Designing a minibinder against a DinB family protein

A tryptophan on one of the target's helices is the most distinctive residue of this site, with lysines further along that helix and proline-bearing loops nearby. The target is a DinB family protein from Acidobacteriota, and the binder is a 94-residue helical minibinder. Every structure and binding effect here was computed, and none was measured.

Target sequence: MQFDSIADIYATADAVRKDTTEFADSITAEESAVLAEGETWTLQSVFEHMSLVDDQILWVVEKLVAKAEKAANGDALPPVAISSGFVATLNEFASSKLTAPDRVQPSGEVSIPDSVRRLEDSLLGLIALRESIEKTDLSQHHIPHPYLGNLTAPEWMVLRNGHEMRHVAQARAILGKIR

Starting binder: MSEFEKKFLELMKDDEGIAEVIEEAIEYSKENNGGKLEDEKVAKYAFSMKFVKHYDDFLDYPALSDDDEEFNRLYTAFKNLVREKAIKRLKEVR

Here is the predicted structure of the unmutated complex.
């Protein structure tokens, strides 16, 4: 993942979503509902979970941007507000088996095409914030992630990209078991 | 008393719940940290496991409040309490 600029974060978001969408298009309705050996989630549950997390992260980023805009004073922008140890922390978290909060647990009743439409809508929402994100000092405002601690808006956005990549990899593994 | 303070106070008084997540964090560390019981990692896991159970209660407050300093003070106090109890428990286990 690229973290050198806001532009890098958005480019990564677009590339990750392209892979997600292409993979989702390859999955049949029959495959989407199969509970594979040793799994607790079907493919459609994994995509639903991704959409719930994406919506939650968009909401978090919207609130952080709004707070930062209220506090803006016209000073020069600092570097992208991503801590130097953040990538290492994300990699450690990605290998963990820690439980997700209740609000992002999938119902199992949302189709993959519907989850993809929700993902498309949430990405459009994040794109709509881009001008504000690029011109606002985001370094002073945080919302805690349950496991990663206090994150800035750019850190939430990087997490979003990594979370989607991880769950697509999980979904590919599940599909491999089915086929 | 602010809504954040009331909620953090309730969680900080939950001695049994805090003890439960400390034991979960110790077990998790045995399975995932090469069997090592590192003070700061166990403390981090315990706090995270406790906080995630109540995350839905807290998400709206920091997002909607203009008082980031108040939230961060209470969050840090709760985090430090769980840390202190985890380290104390680890001394008993060793």
């Amino acid at each position: 993942m690229q973290f050198d600029s806001i532009a890098d974060i958005y480019a990564t978001a677009d590339a990750v979503r392209k892979d997600t969408t292409e993979f989702a298009d390859s999955i049949t309705a029959e495959e989407s509902a199969v509970l594979a050996e040793g799994e607790t989630w079907t493919l459609q549950s994994v995509f639903e979970h991704m959409s719930l997390v994406d919506d939650q992260i968009l909401w978090v980023v919207e609130k952080l941007v709004a707070k930062a805009e209220k506090a803006a004073n016209g000073d020069a922008l600092p570097p992208v507000a991503i801590s130097s140890g953040f990538v290492a922390t994300l990699n450690e978290f990605a290998s963990s088996k820690l439980t997700a909060p209740d609000r992002v647990q999938p119902s199992g009743e949302v189709s993959i095409p519907d989850s993809v439409r929700r993902l498309e809508d949430s990405l459009l929402g994040l794109i709509a914030l881009r001008e504000s994100i690029e011109k606002t000092d985001l370094s002073q405002h945080h919302i805690p992630h349950p496991y990663l601690g206090n994150l800035t808006a750019p850190e939430w956005m990087v997490l979003r990209n990594g979370h989607e990549m991880r769950h697509v990899a999980q979904a590919r593994a599940i599909l491999g078991k089915i086929r | 008393m602010s809504e954040f303070e009331k909620k953090f106070l309730e969680l900080m008084k939950d001695d049994e719940g805090i003890a439960e997540v400390i034991e979960e964090a110790i077990e998790y560390s045995k399975e995932n940290n090469g069997g090592k019981l590192e003070d700061e990692k166990v403390a981090k896991y315990a706090f995270s496991m406790k906080f995630v159970k109540h995350y839905d209660d807290f998400l709206d407050y920091p997002a909607l409040s203009d008082d980031d300093e108040e939230f961060n003070r209470l969050y840090t106090a709760f985090k430090n309490l769980v840390r202190e109890k985890a380290i104390k428990r680890l001394k008993e286990v060793r």

Each variant was built on the incumbent, the best design so far, and compared with it.

The first variant combined L59Y and F71G. Binder Leu59 had packed against target Gln56 and Trp59, and binder Phe71 against target Pro144. Predicted binding weakened. Tyr59 lay against target Arg103 instead, Gly71 made no lasting contact, and binder Asp68 lost its salt bridge to target Lys67. Giving up two hydrophobic contacts probably hurt.

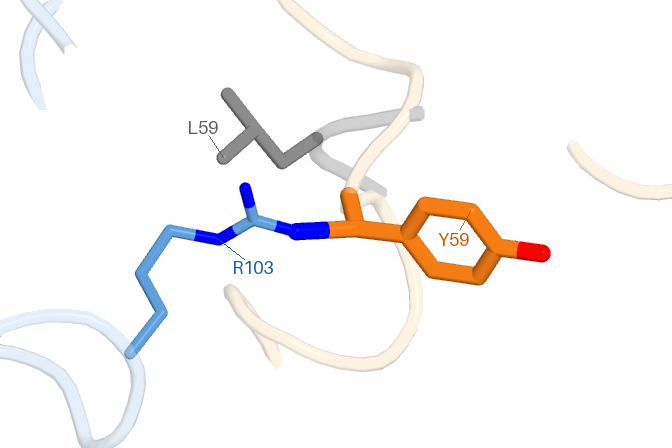
L59Y near target Arg103, with the old binder overlaid on the new pose, the old side chain gray, the new one orange and target residues blue. Each close-up shows one of several predicted models, with close polar atoms joined by dashes; the discussion ignores those that don't recur across predictions.

Next came K41E, L59E and S65T. Binder Lys41 had grazed target Glu92, Leu59 had rested on Gln56 and Trp59, and Ser65's backbone had hydrogen-bonded to Lys67. With these edits, the binder likely ranked far below the incumbent. No reliable pose emerged. A carboxylate is a poor substitute for leucine against a tryptophan, though any of the three could have contributed.

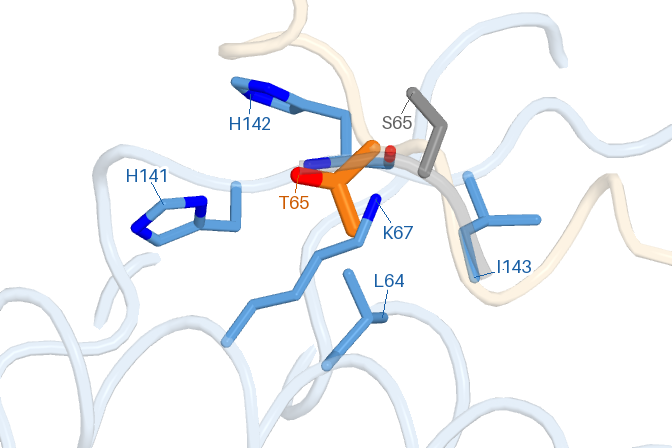
S65T overlaid on the earlier pose, near target Lys67, His141 and Ile143.

Y28L replaced a binder tyrosine that hydrogen-bonded to the backbone of target Lys97 and packed on Leu98. By the model's reckoning, this was a weaker binder. Leu28 touched both residues, but leucine has no hydroxyl, so the missing hydrogen bond was the likely cost.

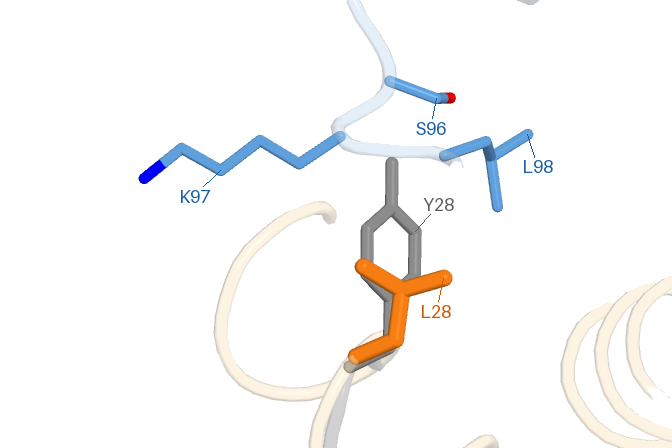
Y28L beside target Ser96, Lys97 and Leu98.

N33F and L64I changed binder Asn33, a loop residue with no regular target contact, and Leu64, which brushed target Trp59 and Lys63. Predicted affinity climbed, and both edits were kept. Phe33 only skimmed target Glu92, while Ile64 packed against Ile143. That hydrophobic pairing may have helped, but neither edit was tried alone.

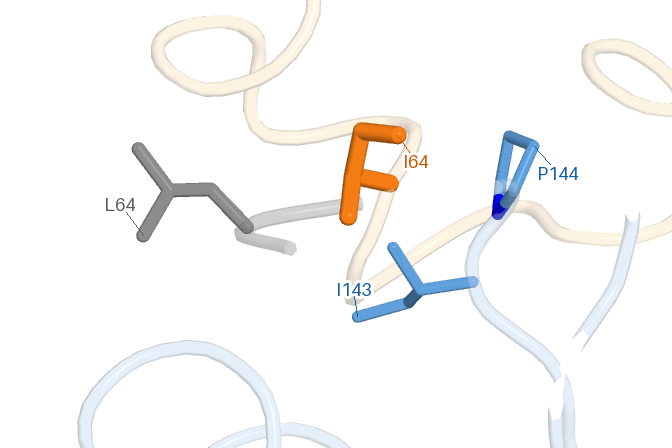
L64I beside target Ile143 and Pro144, with the old binder overlaid on the new pose.

D56E, D60N and D68T altered three binder aspartates. Asp56 had hydrogen-bonded to the backbone of target Asp102 and Arg103, while Asp60 and Asp68 had formed salt bridges with Arg103 and Lys67 respectively. The modelled complex bound far less tightly and had no dependable pose. Disturbing several polar contacts at once may have been too much.

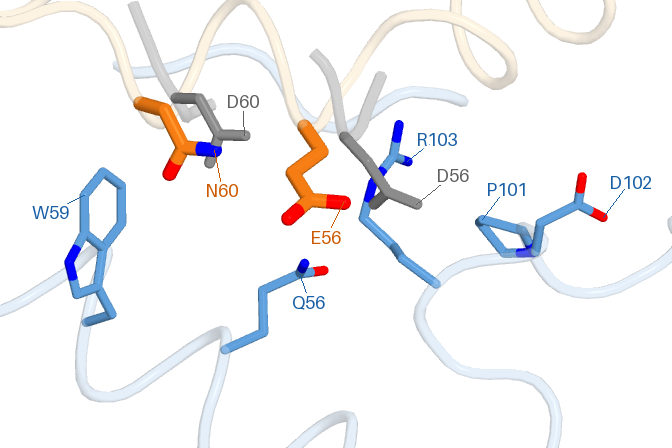
D56E and D60N near target Gln56, Trp59, Asp102 and Arg103.

L59F was paired with D66V. In this incumbent, binder Leu59 leaned on target Gln56, and Asp66 had no consistent partner. Predicted binding went down sharply, and the binder could not be placed with confidence. A rigid ring may fit poorly at position 59, but valine in the loop could also have been responsible.

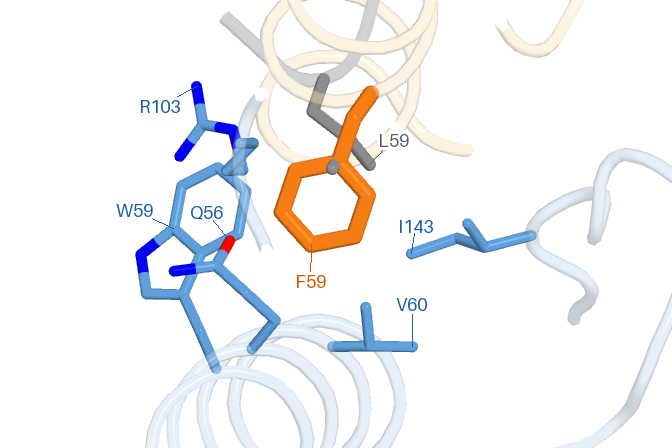
L59F among target Gln56, Trp59, Val60 and Ile143.

K41A, S48I and D66Q followed. Binder Lys41 now formed a salt bridge with target Glu92, Ser48 hydrogen-bonded to the Pro146 backbone and touched Tyr147, and Asp66 remained unpartnered. Computed binding weakened greatly, leaving no trustworthy pose. Alanine cannot make that salt bridge, and isoleucine brings bulk without a hydroxyl, so either loss could have mattered.

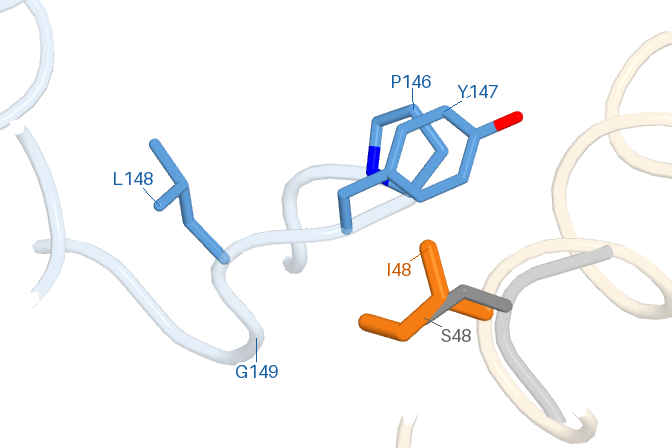
S48I overlaid on the earlier pose, beside target Pro146 and Tyr147.

D60K reversed the charge of binder Asp60, which was salt-bridged to target Arg103. With this edit, the binder likely ranked above the incumbent, and it took over. Lys60 found no steady partner, and binder Phe71 came off target Pro144. The contacts do not explain the gain, but that salt bridge was evidently dispensable.

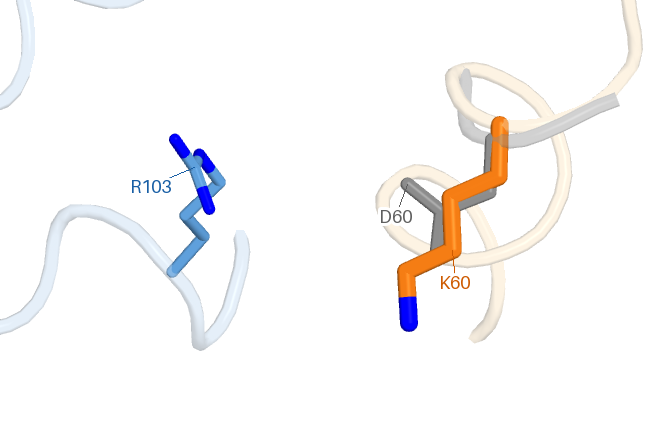
D60K near target Arg103.

K44W, L59I and Y61L came together. Binder Lys44 had lightly touched target Thr89 and Tyr147, Leu59 had packed on Gln56 and Trp59, and Tyr61's backbone had hydrogen-bonded to Lys63. The model rated this a much weaker binder. Trp44 hydrogen-bonded to the Tyr147 backbone and packed on Tyr147 and Gly149, and Ile59 traded Gln56 for Arg103. Leu61 made no stable contact, and binder Ile64 left target Ile143, although Phe71 regained Pro144. The losses around the binder's third helix apparently outweighed the new contacts.

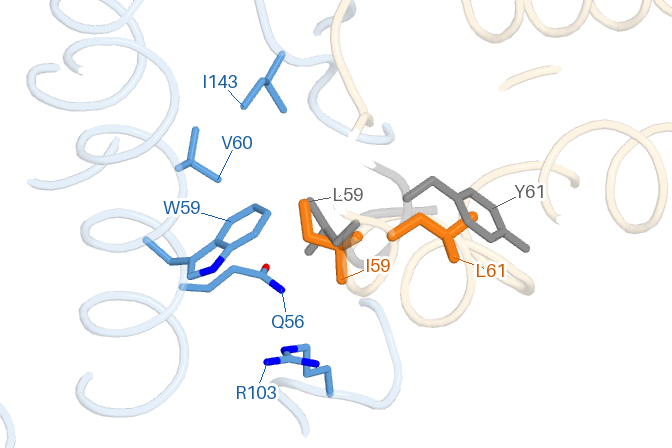
L59I and Y61L near target Gln56, Trp59, Arg103 and Ile143.

D56E returned, alongside I64L. Binder Asp56 had packed on target Arg103 and hydrogen-bonded to its backbone, and Ile64 had lain against Ile143 and Pro144. Predicted affinity was roughly preserved, and the incumbent stayed. The pose shifted, with Glu56 forming a salt bridge to Arg103 and Leu64 losing contact. Gains and losses may have cancelled.

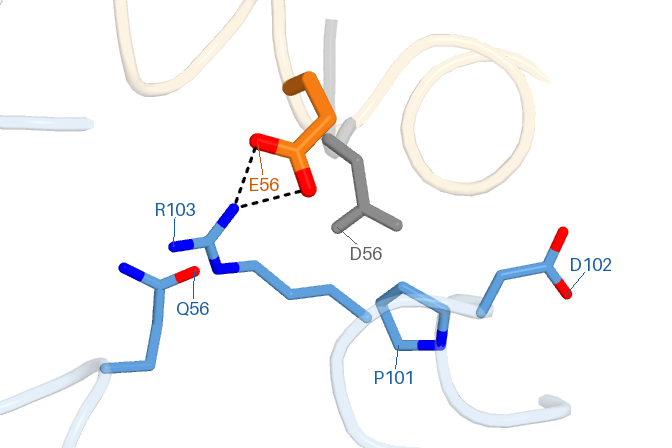
D56E beside target Pro101, Asp102 and Arg103.

D57L and T76E changed binder residues in the third and fourth helices, neither in regular contact with the target. The modelled complex bound more tightly, so both were carried forward. Neither new side chain engaged the target, but the pose moved. Binder Tyr28 switched its packing from target Leu98 to Lys97, Ser48 picked up Leu98, and Lys44 replaced Val52 on Tyr147, while the Lys41 salt bridge disappeared. The benefit was presumably indirect.

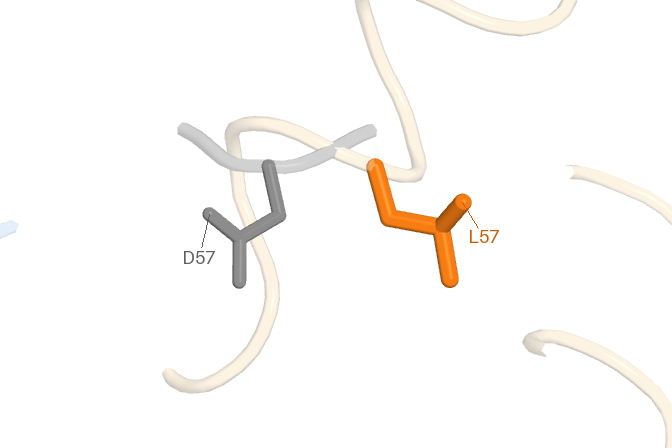
D57L, with no target residue close enough to draw.

Y28I, K44Y and F71L were then combined. Binder Tyr28 had rested on target Lys97, Lys44 had paired with Glu92 and touched Tyr147, and Phe71 had covered Pro144. Predicted binding fell steeply, with no convincing pose. Removing two contacting rings and a salt bridge was a plausible cause, though their shares could not be separated.

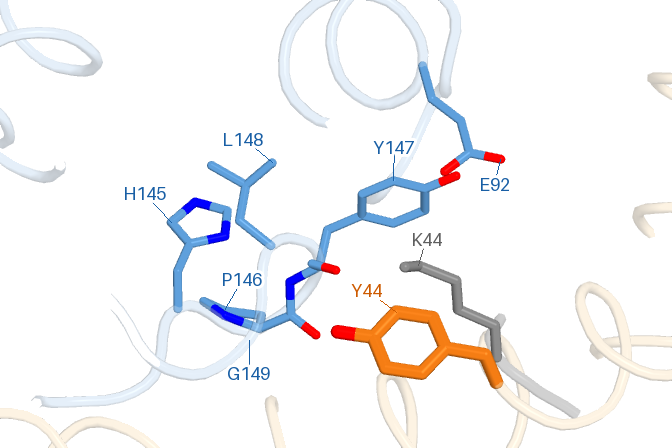
K44Y overlaid on the earlier pose, near target Glu92, Tyr147 and Gly149.

K7E, K50Y and I64Y replaced three binder residues that, in this incumbent, had no steady hold on the target. Computed binding improved, and all three were retained. Glu7 and Tyr50 stayed out of contact, but Tyr64 packed against target Trp59 and Lys63. Binder Leu59 and Lys60 also settled onto Trp59, and Leu59 reached Ile143. Fuller burial of the tryptophan was the likeliest explanation, although I64Y was not isolated.

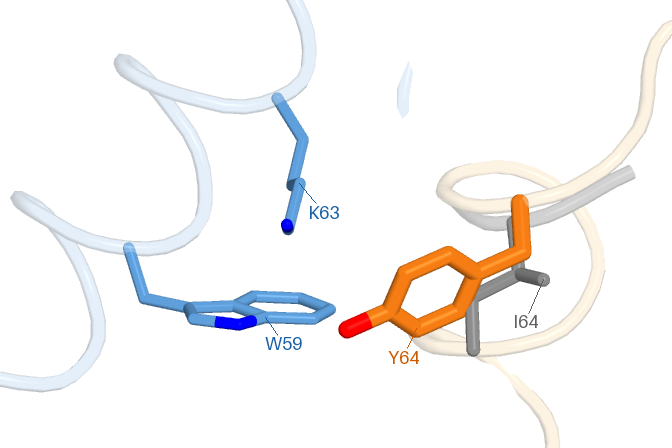
I64Y beside target Trp59 and Lys63.

Another variant carried Y45Q, F51H and A63W. Binder Tyr45 had hydrogen-bonded to the backbone of target Lys97 and Leu98 and packed on Leu98 and Tyr147. Phe51 had covered target Pro144, His145 and Pro146, and Ala63 had sat against Trp59 and Lys63. With these edits, the binder likely ranked far below the incumbent. His51 kept its neighbours, but Gln45 merely grazed Leu98. Trp63 touched only Trp59, and binder Leu59 and Lys60 lost contacts. Losing the tyrosine and crowding the helix may both have hurt.

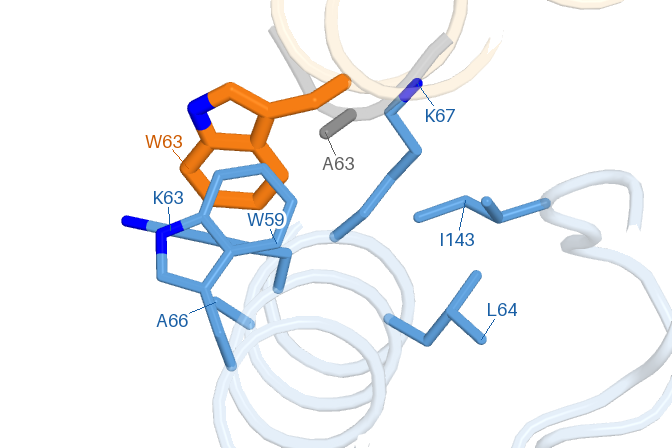
A63W near target Trp59, Lys63 and Lys67.

N72K replaced binder Asn72, which hydrogen-bonded to target Asn150. The model judged it a much weaker binder. Lys72 found no lasting partner, suggesting that a short, neutral amide suited this spot better than a long, charged chain.

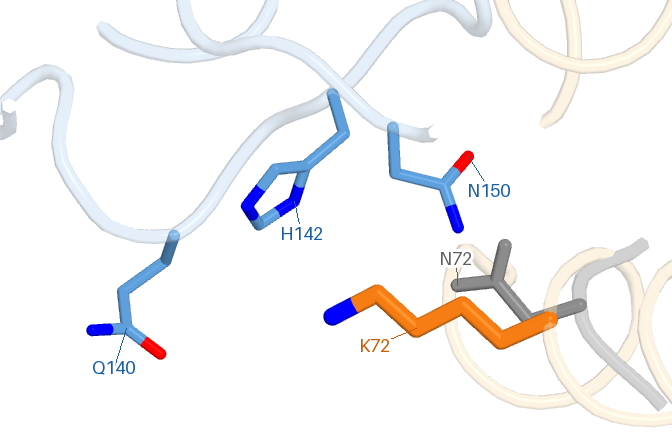
N72K near target Gln140, His142 and Asn150.

The best design overall carried K7E, N33F, K50Y, D57L, D60K, L64Y and T76E relative to the start. Its predicted binding was far better than the starting binder's, and its interface was modelled with confidence.

Final binder: MSEFEKEFLELMKDDEGIAEVIEEAIEYSKENFGGKLEDEKVAKYAFSMYFVKHYDLFLKYPAYSDDDEEFNRLYEAFKNLVREKAIKRLKEVR

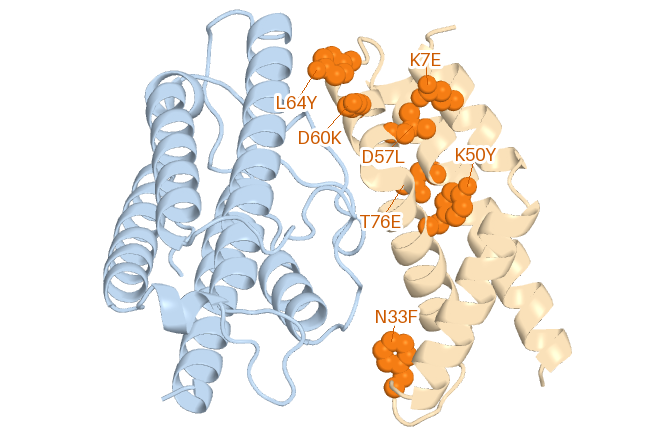
The final complex, with the target pale blue, the binder pale orange and side chains that differ from the start as orange spheres.

The predictions favored a binder that wrapped target Trp59 with Leu59, Lys60, a small Ala63 and an aromatic Tyr64. They also favored hydrophobic cover for the target's prolines, with binder Phe51, Phe71 and Tyr75 on Pro144, and Val52 and Tyr55 on Pro101 and Pro146. Binder Tyr28, Tyr45 and Ser48 supplied hydrogen bonds to the target's loop backbones, and Asn72 bonded to target Asn150. Acidic side chains at binder positions 56, 66 and 68 met target Arg103, Lys70 and Lys67 respectively, whereas position 60 did better with lysine.

The clearest edits to avoid were Y28L and N72K, each predicted to weaken binding on its own. Every variant that replaced binder Leu59, or put bulk at 48 or 63, also fared worse, but always alongside other edits, so those warnings are less certain.